# Shaping a minibinder against phosphomevalonate kinase

The target is phosphomevalonate kinase from Percomorphaceae.

Target sequence: MEDRVSGPKLVLVFTGKRKSGKDYVTDLIQNRLGTDVCCVLRLSGPLKHQYAQEHGLDLEQLLGPGLYKEQYRADMIQWGETRRRQDPGFFCRLATRGAWQPVWVVSDARRLSDLQWFWSEFPQQTQSVRVQSSEKTRKQRGWSFSTGVDDAESECGLDSGVEFDWIITNEADAPSLEEQLQPILKLAEVVTLNTEGFSLQQRLMGDSHLTL

Starting binder sequence: MTIPELERRLAYYLAVNEDLARQNWQFMAEVKRGPRGGVFDPAEQARLRALRQRYFATALIIHELREQIAALRRAQ

Structure prediction before any mutation:
């Protein structure tokens, strides 16, 4: 039985605008694979933790739903963008610290530098996924344009110039999400069962790419 | 097809994946030494994606070969 110390076998980096249904898709994947196989990692978790610490804010309320989070959302986004300019991998490293499962789902990549960090650190394991919904559909789910949020790089930075490995269309007239996810789920199953190939690739790439 | 024949095919595709991993490592080293210090332009992103696609396509072939070998061993 292969040891899991050597890092992930598949890294799915999810992108998508607010109210695209991205969290539902990532939860569906984890539910199908199980939490021993798949972890969901959020870049915003370490960001919110650091922001709350620096500004003396209530982290529990900042992580939860509601008006407390909304009053700081624009400032928090700008603060996070500044930190990414100083250290593009800072939040990615914190979010992946301690992850041990063979399949990682990064639920909230928003910038090209997020994708580039994962491509650089996990070049054989990383697959990018765009969850898309029309603006009409997002409005039906409660999205409304917010200055400082929906025009920020964290929301618009992947709108052009990026070719995603997978595109998931979350619309009523598209195939079901379960149908669209079958190839990704098959890939995840194959790479977790195909441990001999994974171990060989880890030896060829060296362990330095997988340690934080 | 016999188990030895399937095992030879499996060894071939395992070697293909080893070579794809080597190519990817070499490409990453080239990008890091390049003038942009590891920032990928669109052509570099496309080449990296092509290597990833080939690696995972080969992983599916390896899986199928392992399933066929396992099925024949169960039938013995």

All structures and binding effects here are computed rather than measured, and they may be mistaken.

## The binder's second helix

The first design changes phenylalanine 56 to histidine. In the parent, meaning the best design so far, Phe56 nestles among the target's Leu10, Gln124, Gln125, Gln127, Leu187 and Val191. The change is predicted to disfavor complex formation. No reliable binding pose emerges, perhaps because the polar ring suits these aliphatic neighbors poorly.

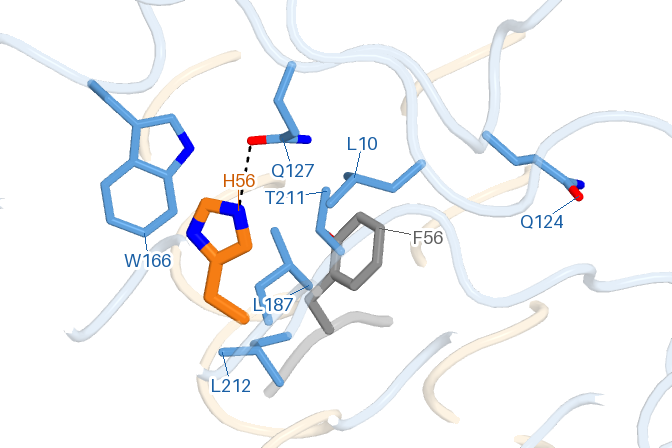
Phenylalanine 56 (gray) to histidine (orange), with target residues including Leu10, Gln127 and Leu187 in blue. Only one of the repeated predictions is pictured each time, with dashes for its possible hydrogen bonds; a bond that most other predictions lack is treated as absent in the text.

Changing the same phenylalanine 56 to lysine has a computed consequence for binding: a loss. The binder's placement is uncertain, but burying a charge among leucines and valine is probably costly. Phe56 stays.

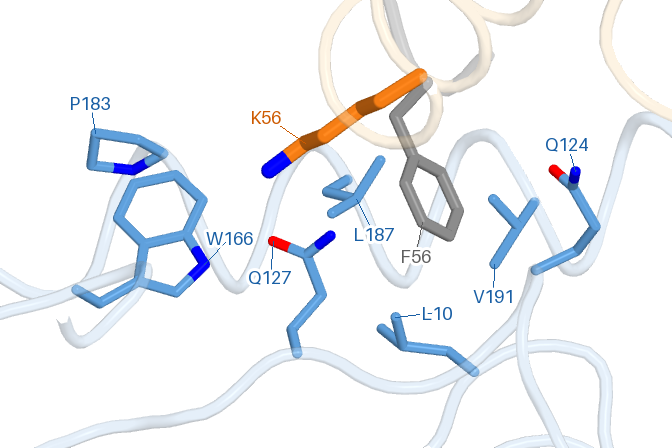
Phenylalanine 56 to lysine, overlaid on the parent's pose near target Leu10, Leu187 and Val191.

Changing isoleucine 62 to valine shortens a side chain that only grazes the target's Asn194. In the prediction, this appears neutral. The pose shifts and Val62 makes no lasting target contact, suggesting that the position contributes little. The parent is kept.

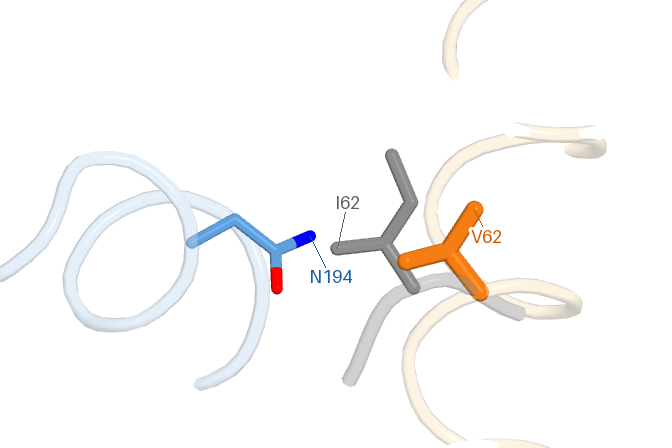
Isoleucine 62 to valine, beside target Asn194.

Next comes arginine 52 to tyrosine. Arg52 lies against the target's Trp119 and Pro123, hydrogen-bonds to its Thr126 backbone and forms a salt bridge with its Asp165. The modelled outcome is poorer engagement of the target. No dependable pose results, plausibly because tyrosine cannot replace the charge pairing.

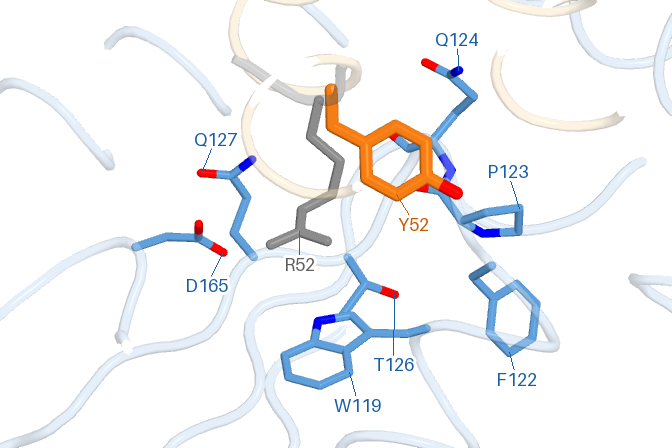
Arginine 52 to tyrosine, overlaid on the parent's pose near target Trp119, Thr126 and Asp165.

Changing tyrosine 55 to methionine replaces a ring that rests on the target's Gln124. This design is expected to bind more loosely than the parent. Its contacts are unresolved, though a flexible chain may cover the glutamine less well than a flat ring. Arg52 and Tyr55 both remain in the binder.

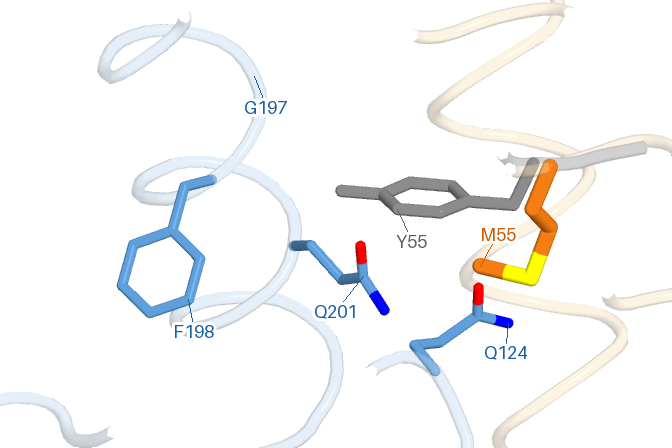
Tyrosine 55 to methionine, overlaid on the parent's pose near target Gln124 and Phe198.

## The binder's loop and flanking helices

Changing phenylalanine 40 to tyrosine adds a hydroxyl in the binder's loop. Phe40 leans on the target's helical Gln116 and Trp119, with a backbone hydrogen bond to Gln116. The predicted affinity trails the parent's. The design cannot be placed confidently, and the contacts do not explain why.

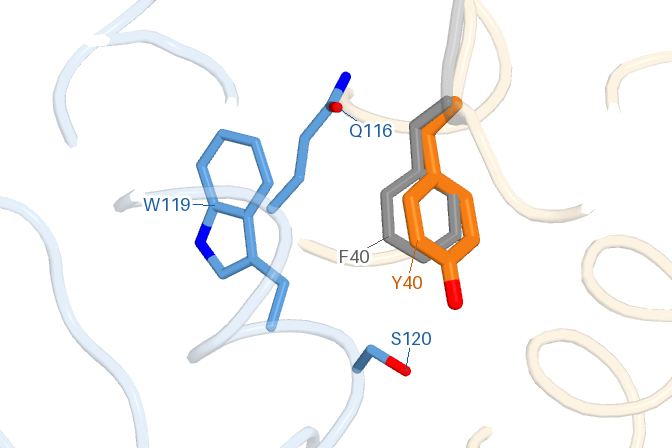
Phenylalanine 40 to tyrosine, overlaid on the parent's pose near target Gln116, Trp119 and Ser120.

On the first helix, changing asparagine 24 to histidine alters a residue that touches Pro123 and Gln124 in a target loop. Relative to the parent, this seems to disfavor the modelled complex. No clear pose emerges, and a broad polar ring may fit poorly against the proline.

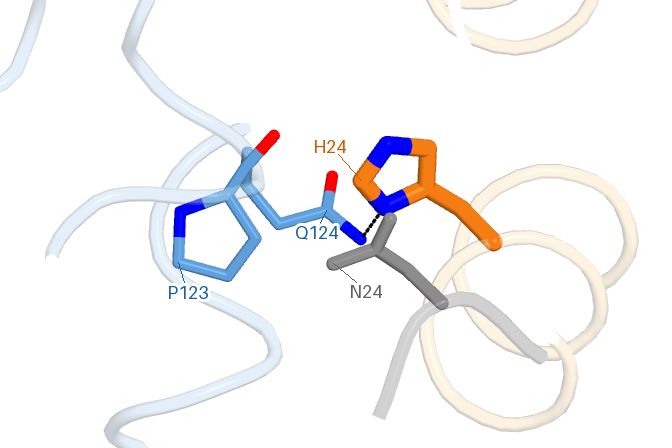
Asparagine 24 to histidine, beside target Pro123 and Gln124.

Back in the loop, changing phenylalanine 40 to glutamine removes the ring lying on the target's Gln116 and Trp119. The predicted consequence for complex formation is a loss. The binding geometry is uncertain, but glutamine probably makes a poorer partner for tryptophan than an aromatic ring does.

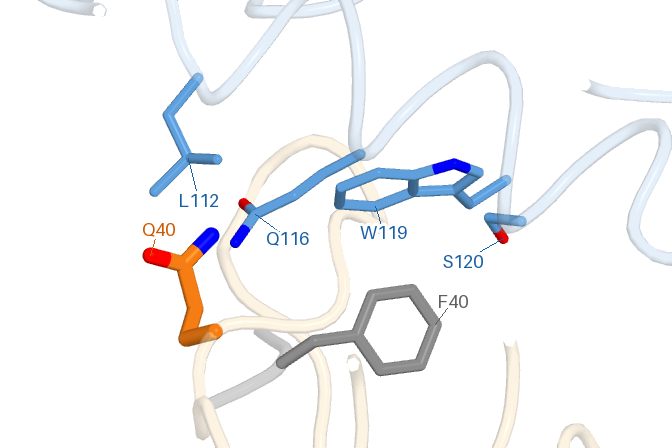
Phenylalanine 40 to glutamine, overlaid on the parent's pose near target Gln116 and Trp119.

Changing isoleucine 62 to serine puts a small polar group where the second helix brushes the target's Asn194. Computed binding appears about the same. Like valine, serine finds no steady partner, which fits a position at the edge of the interface. The starting design remains the parent.

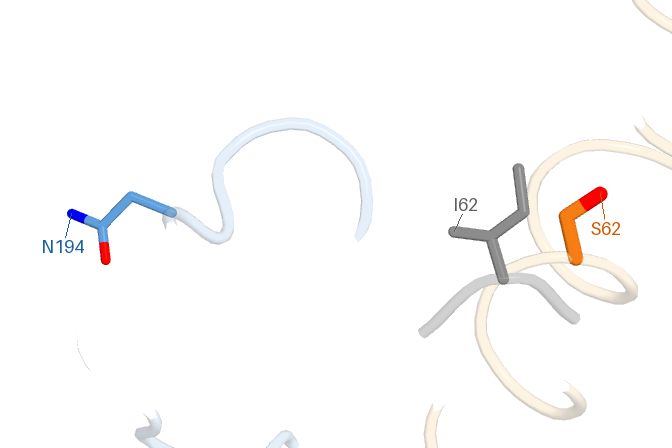
Isoleucine 62 to serine, beside target Asn194.

## Around the target's Pro123 and Val190

Changing asparagine 24 to isoleucine swaps the amide beside the target's Pro123 and Gln124 for a branched hydrocarbon. The predicted outcome is a large improvement, and this design becomes the parent. Ile24 touches the same residues, while the target's Gln124 gains contact with the binder's Arg52 and loses it with Phe56. A nonpolar surface probably matches the proline ring better than asparagine or histidine does, and costs less to remove from water.

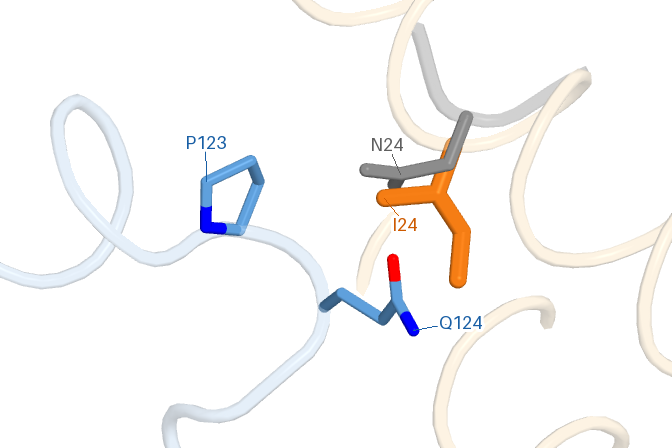
Asparagine 24 to isoleucine, beside target Pro123 and Gln124.

On the second helix, changing alanine 59 to tyrosine enlarges a residue whose backbone hydrogen-bonds to the target's Asn194. This design is expected to hold the target more loosely, so it is set aside. Tyr59 meets the target's Val191 and Asn194, but the hydrogen bond is gone. The ring may be too bulky for the helices to sit comfortably together.

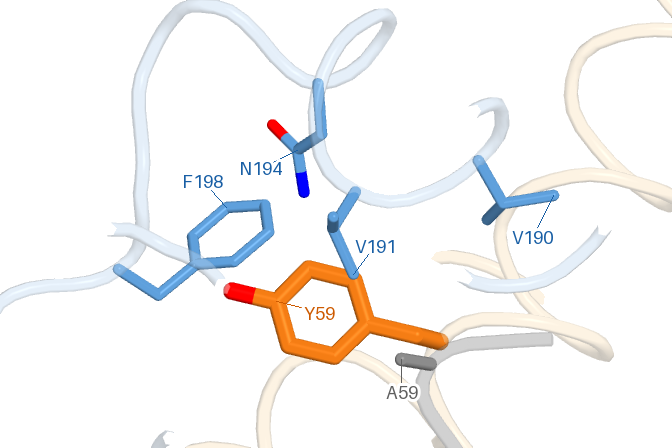
Alanine 59 to tyrosine, near target Val190, Val191, Asn194 and Phe198.

The next change is tryptophan 25 to asparagine, on the first helix. Trp25 covers the target's Pro123 and hydrogen-bonds to its Gln124. The computed affinity falls short of the parent's. Asn25 keeps a hydrogen bond to Gln124 but leaves the proline, and the binder's Arg52 loses its Gln124 contact. The ring's broad surface seems to matter, and Trp25 stays.

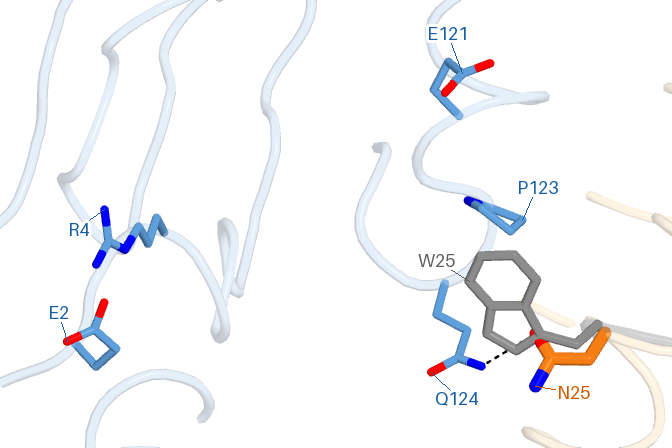
Tryptophan 25 to asparagine, near target Glu121, Pro123 and Gln124.

Changing alanine 59 to valine revisits the backbone link to the target's Asn194. It is predicted to favor complex formation and is carried forward. The pose shifts, the hydrogen bond disappears, and Val59 only skims the target's Val190 and Phe198, while the binder's Trp25 settles against the target's Gln124. Modest bulk may allow a better seating that tyrosine does not.

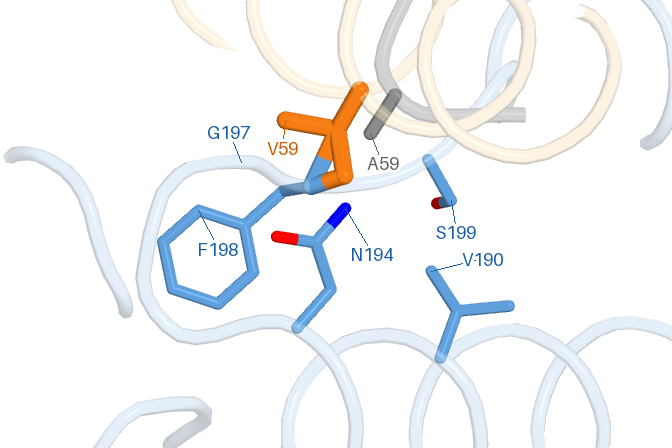
Alanine 59 to valine, near target Val190, Asn194 and Phe198.

Changing methionine 28 to alanine trims a first-helix side chain that touches the target's Ser120 and Pro123. The modelled consequence is a gain in binding, making this the new parent. The pose shifts again, with Ala28 touching only Pro123. The binder's Lys32 gains a salt bridge to the target's Glu121 and its Leu48 reaches Pro123, although its Phe40 no longer leans on Gln116. Removing bulk plausibly lets these neighbors find new partners.

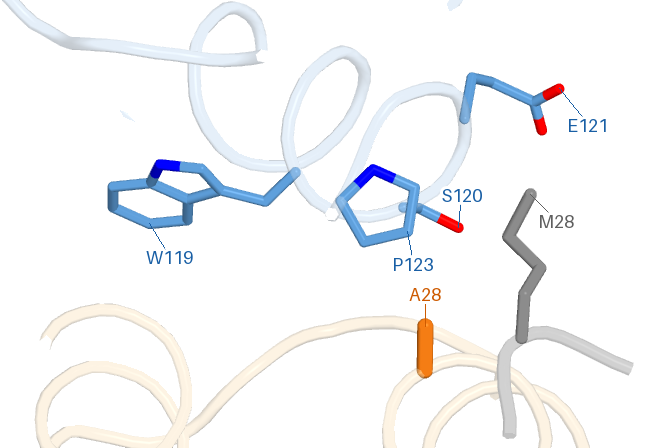
Methionine 28 to alanine, near target Ser120, Glu121 and Pro123.

## Around the target's Trp119

Changing glutamine 45 to threonine shortens a second-helix residue resting on the target's Trp119. The prediction suggests a neutral effect, and the parent is kept. Thr45 maintains the contact, so the long amide side chain seems dispensable.

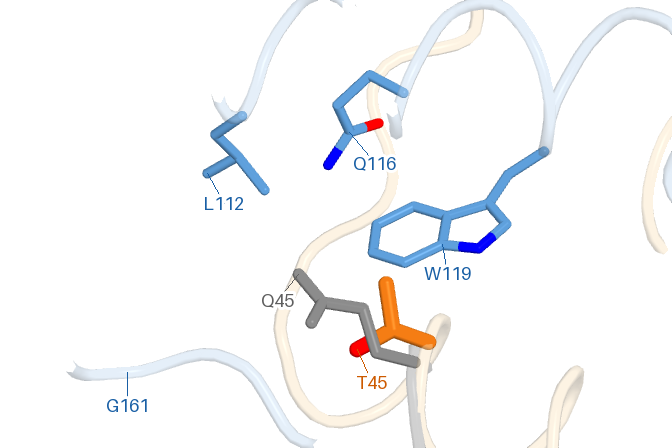
Glutamine 45 to threonine, near target Leu112, Gln116 and Trp119.

The change of phenylalanine 40 to tyrosine returns in the current parent, where Phe40 touches the target's Trp119 and Ser120 and keeps its backbone bond to Gln116. Predicted engagement is essentially unchanged, so Phe40 stays. Tyr40 loses only the Ser120 contact. The same change fares worse in the starting design, suggesting that its effect depends on the surrounding interface.

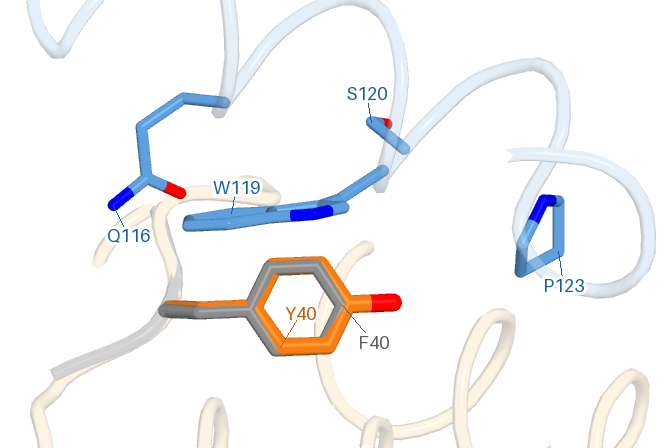
Phenylalanine 40 to tyrosine, near target Gln116, Trp119, Ser120 and Pro123.

Changing glutamine 45 to valine makes this neighbor of the target's Trp119 nonpolar. The expected affinity roughly equals the parent's, and Gln45 is retained. Valine also rests on the tryptophan, so polarity seems to matter little here.

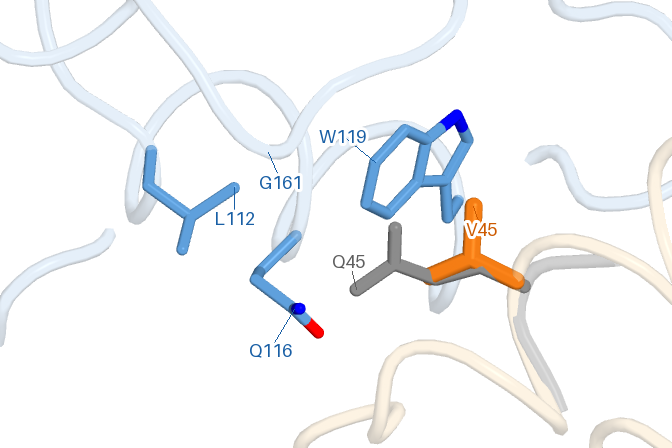
Glutamine 45 to valine, near target Leu112, Gln116 and Trp119.

## The whole interface

The best design combines asparagine 24 to isoleucine, methionine 28 to alanine and alanine 59 to valine. Its predicted binding is far better than the starting design's, and its interface is modelled with confidence.

Final binder sequence: MTIPELERRLAYYLAVNEDLARQIWQFAAEVKRGPRGGVFDPAEQARLRALRQRYFATVLIIHELREQIAALRRAQ

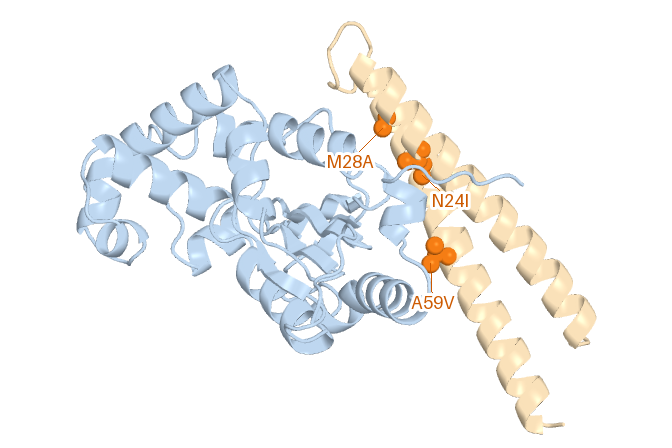
The final complex, with the target pale blue, the binder pale orange and the side chains that differ from the start as orange spheres.

The predictions favor nonpolar cover for the target's Pro123 loop, supplied by the binder's branched Ile24, broad Trp25 and small Ala28. On the second helix, they favor Phe56 against the target's aliphatic patch, Tyr55 beside its Gln124, positively charged Arg52 opposite its Asp165, and a compact valine at position 59. In the binder's loop, they favor an aromatic ring at position 40 against the target's Trp119, with phenylalanine the safer choice.

Binder positions 45 and 62 tolerate the replacements tried. The predictions disfavor histidine or lysine at 56, histidine at 24, tyrosine at 52 or 59, and removal of the rings at 25, 40 and 55.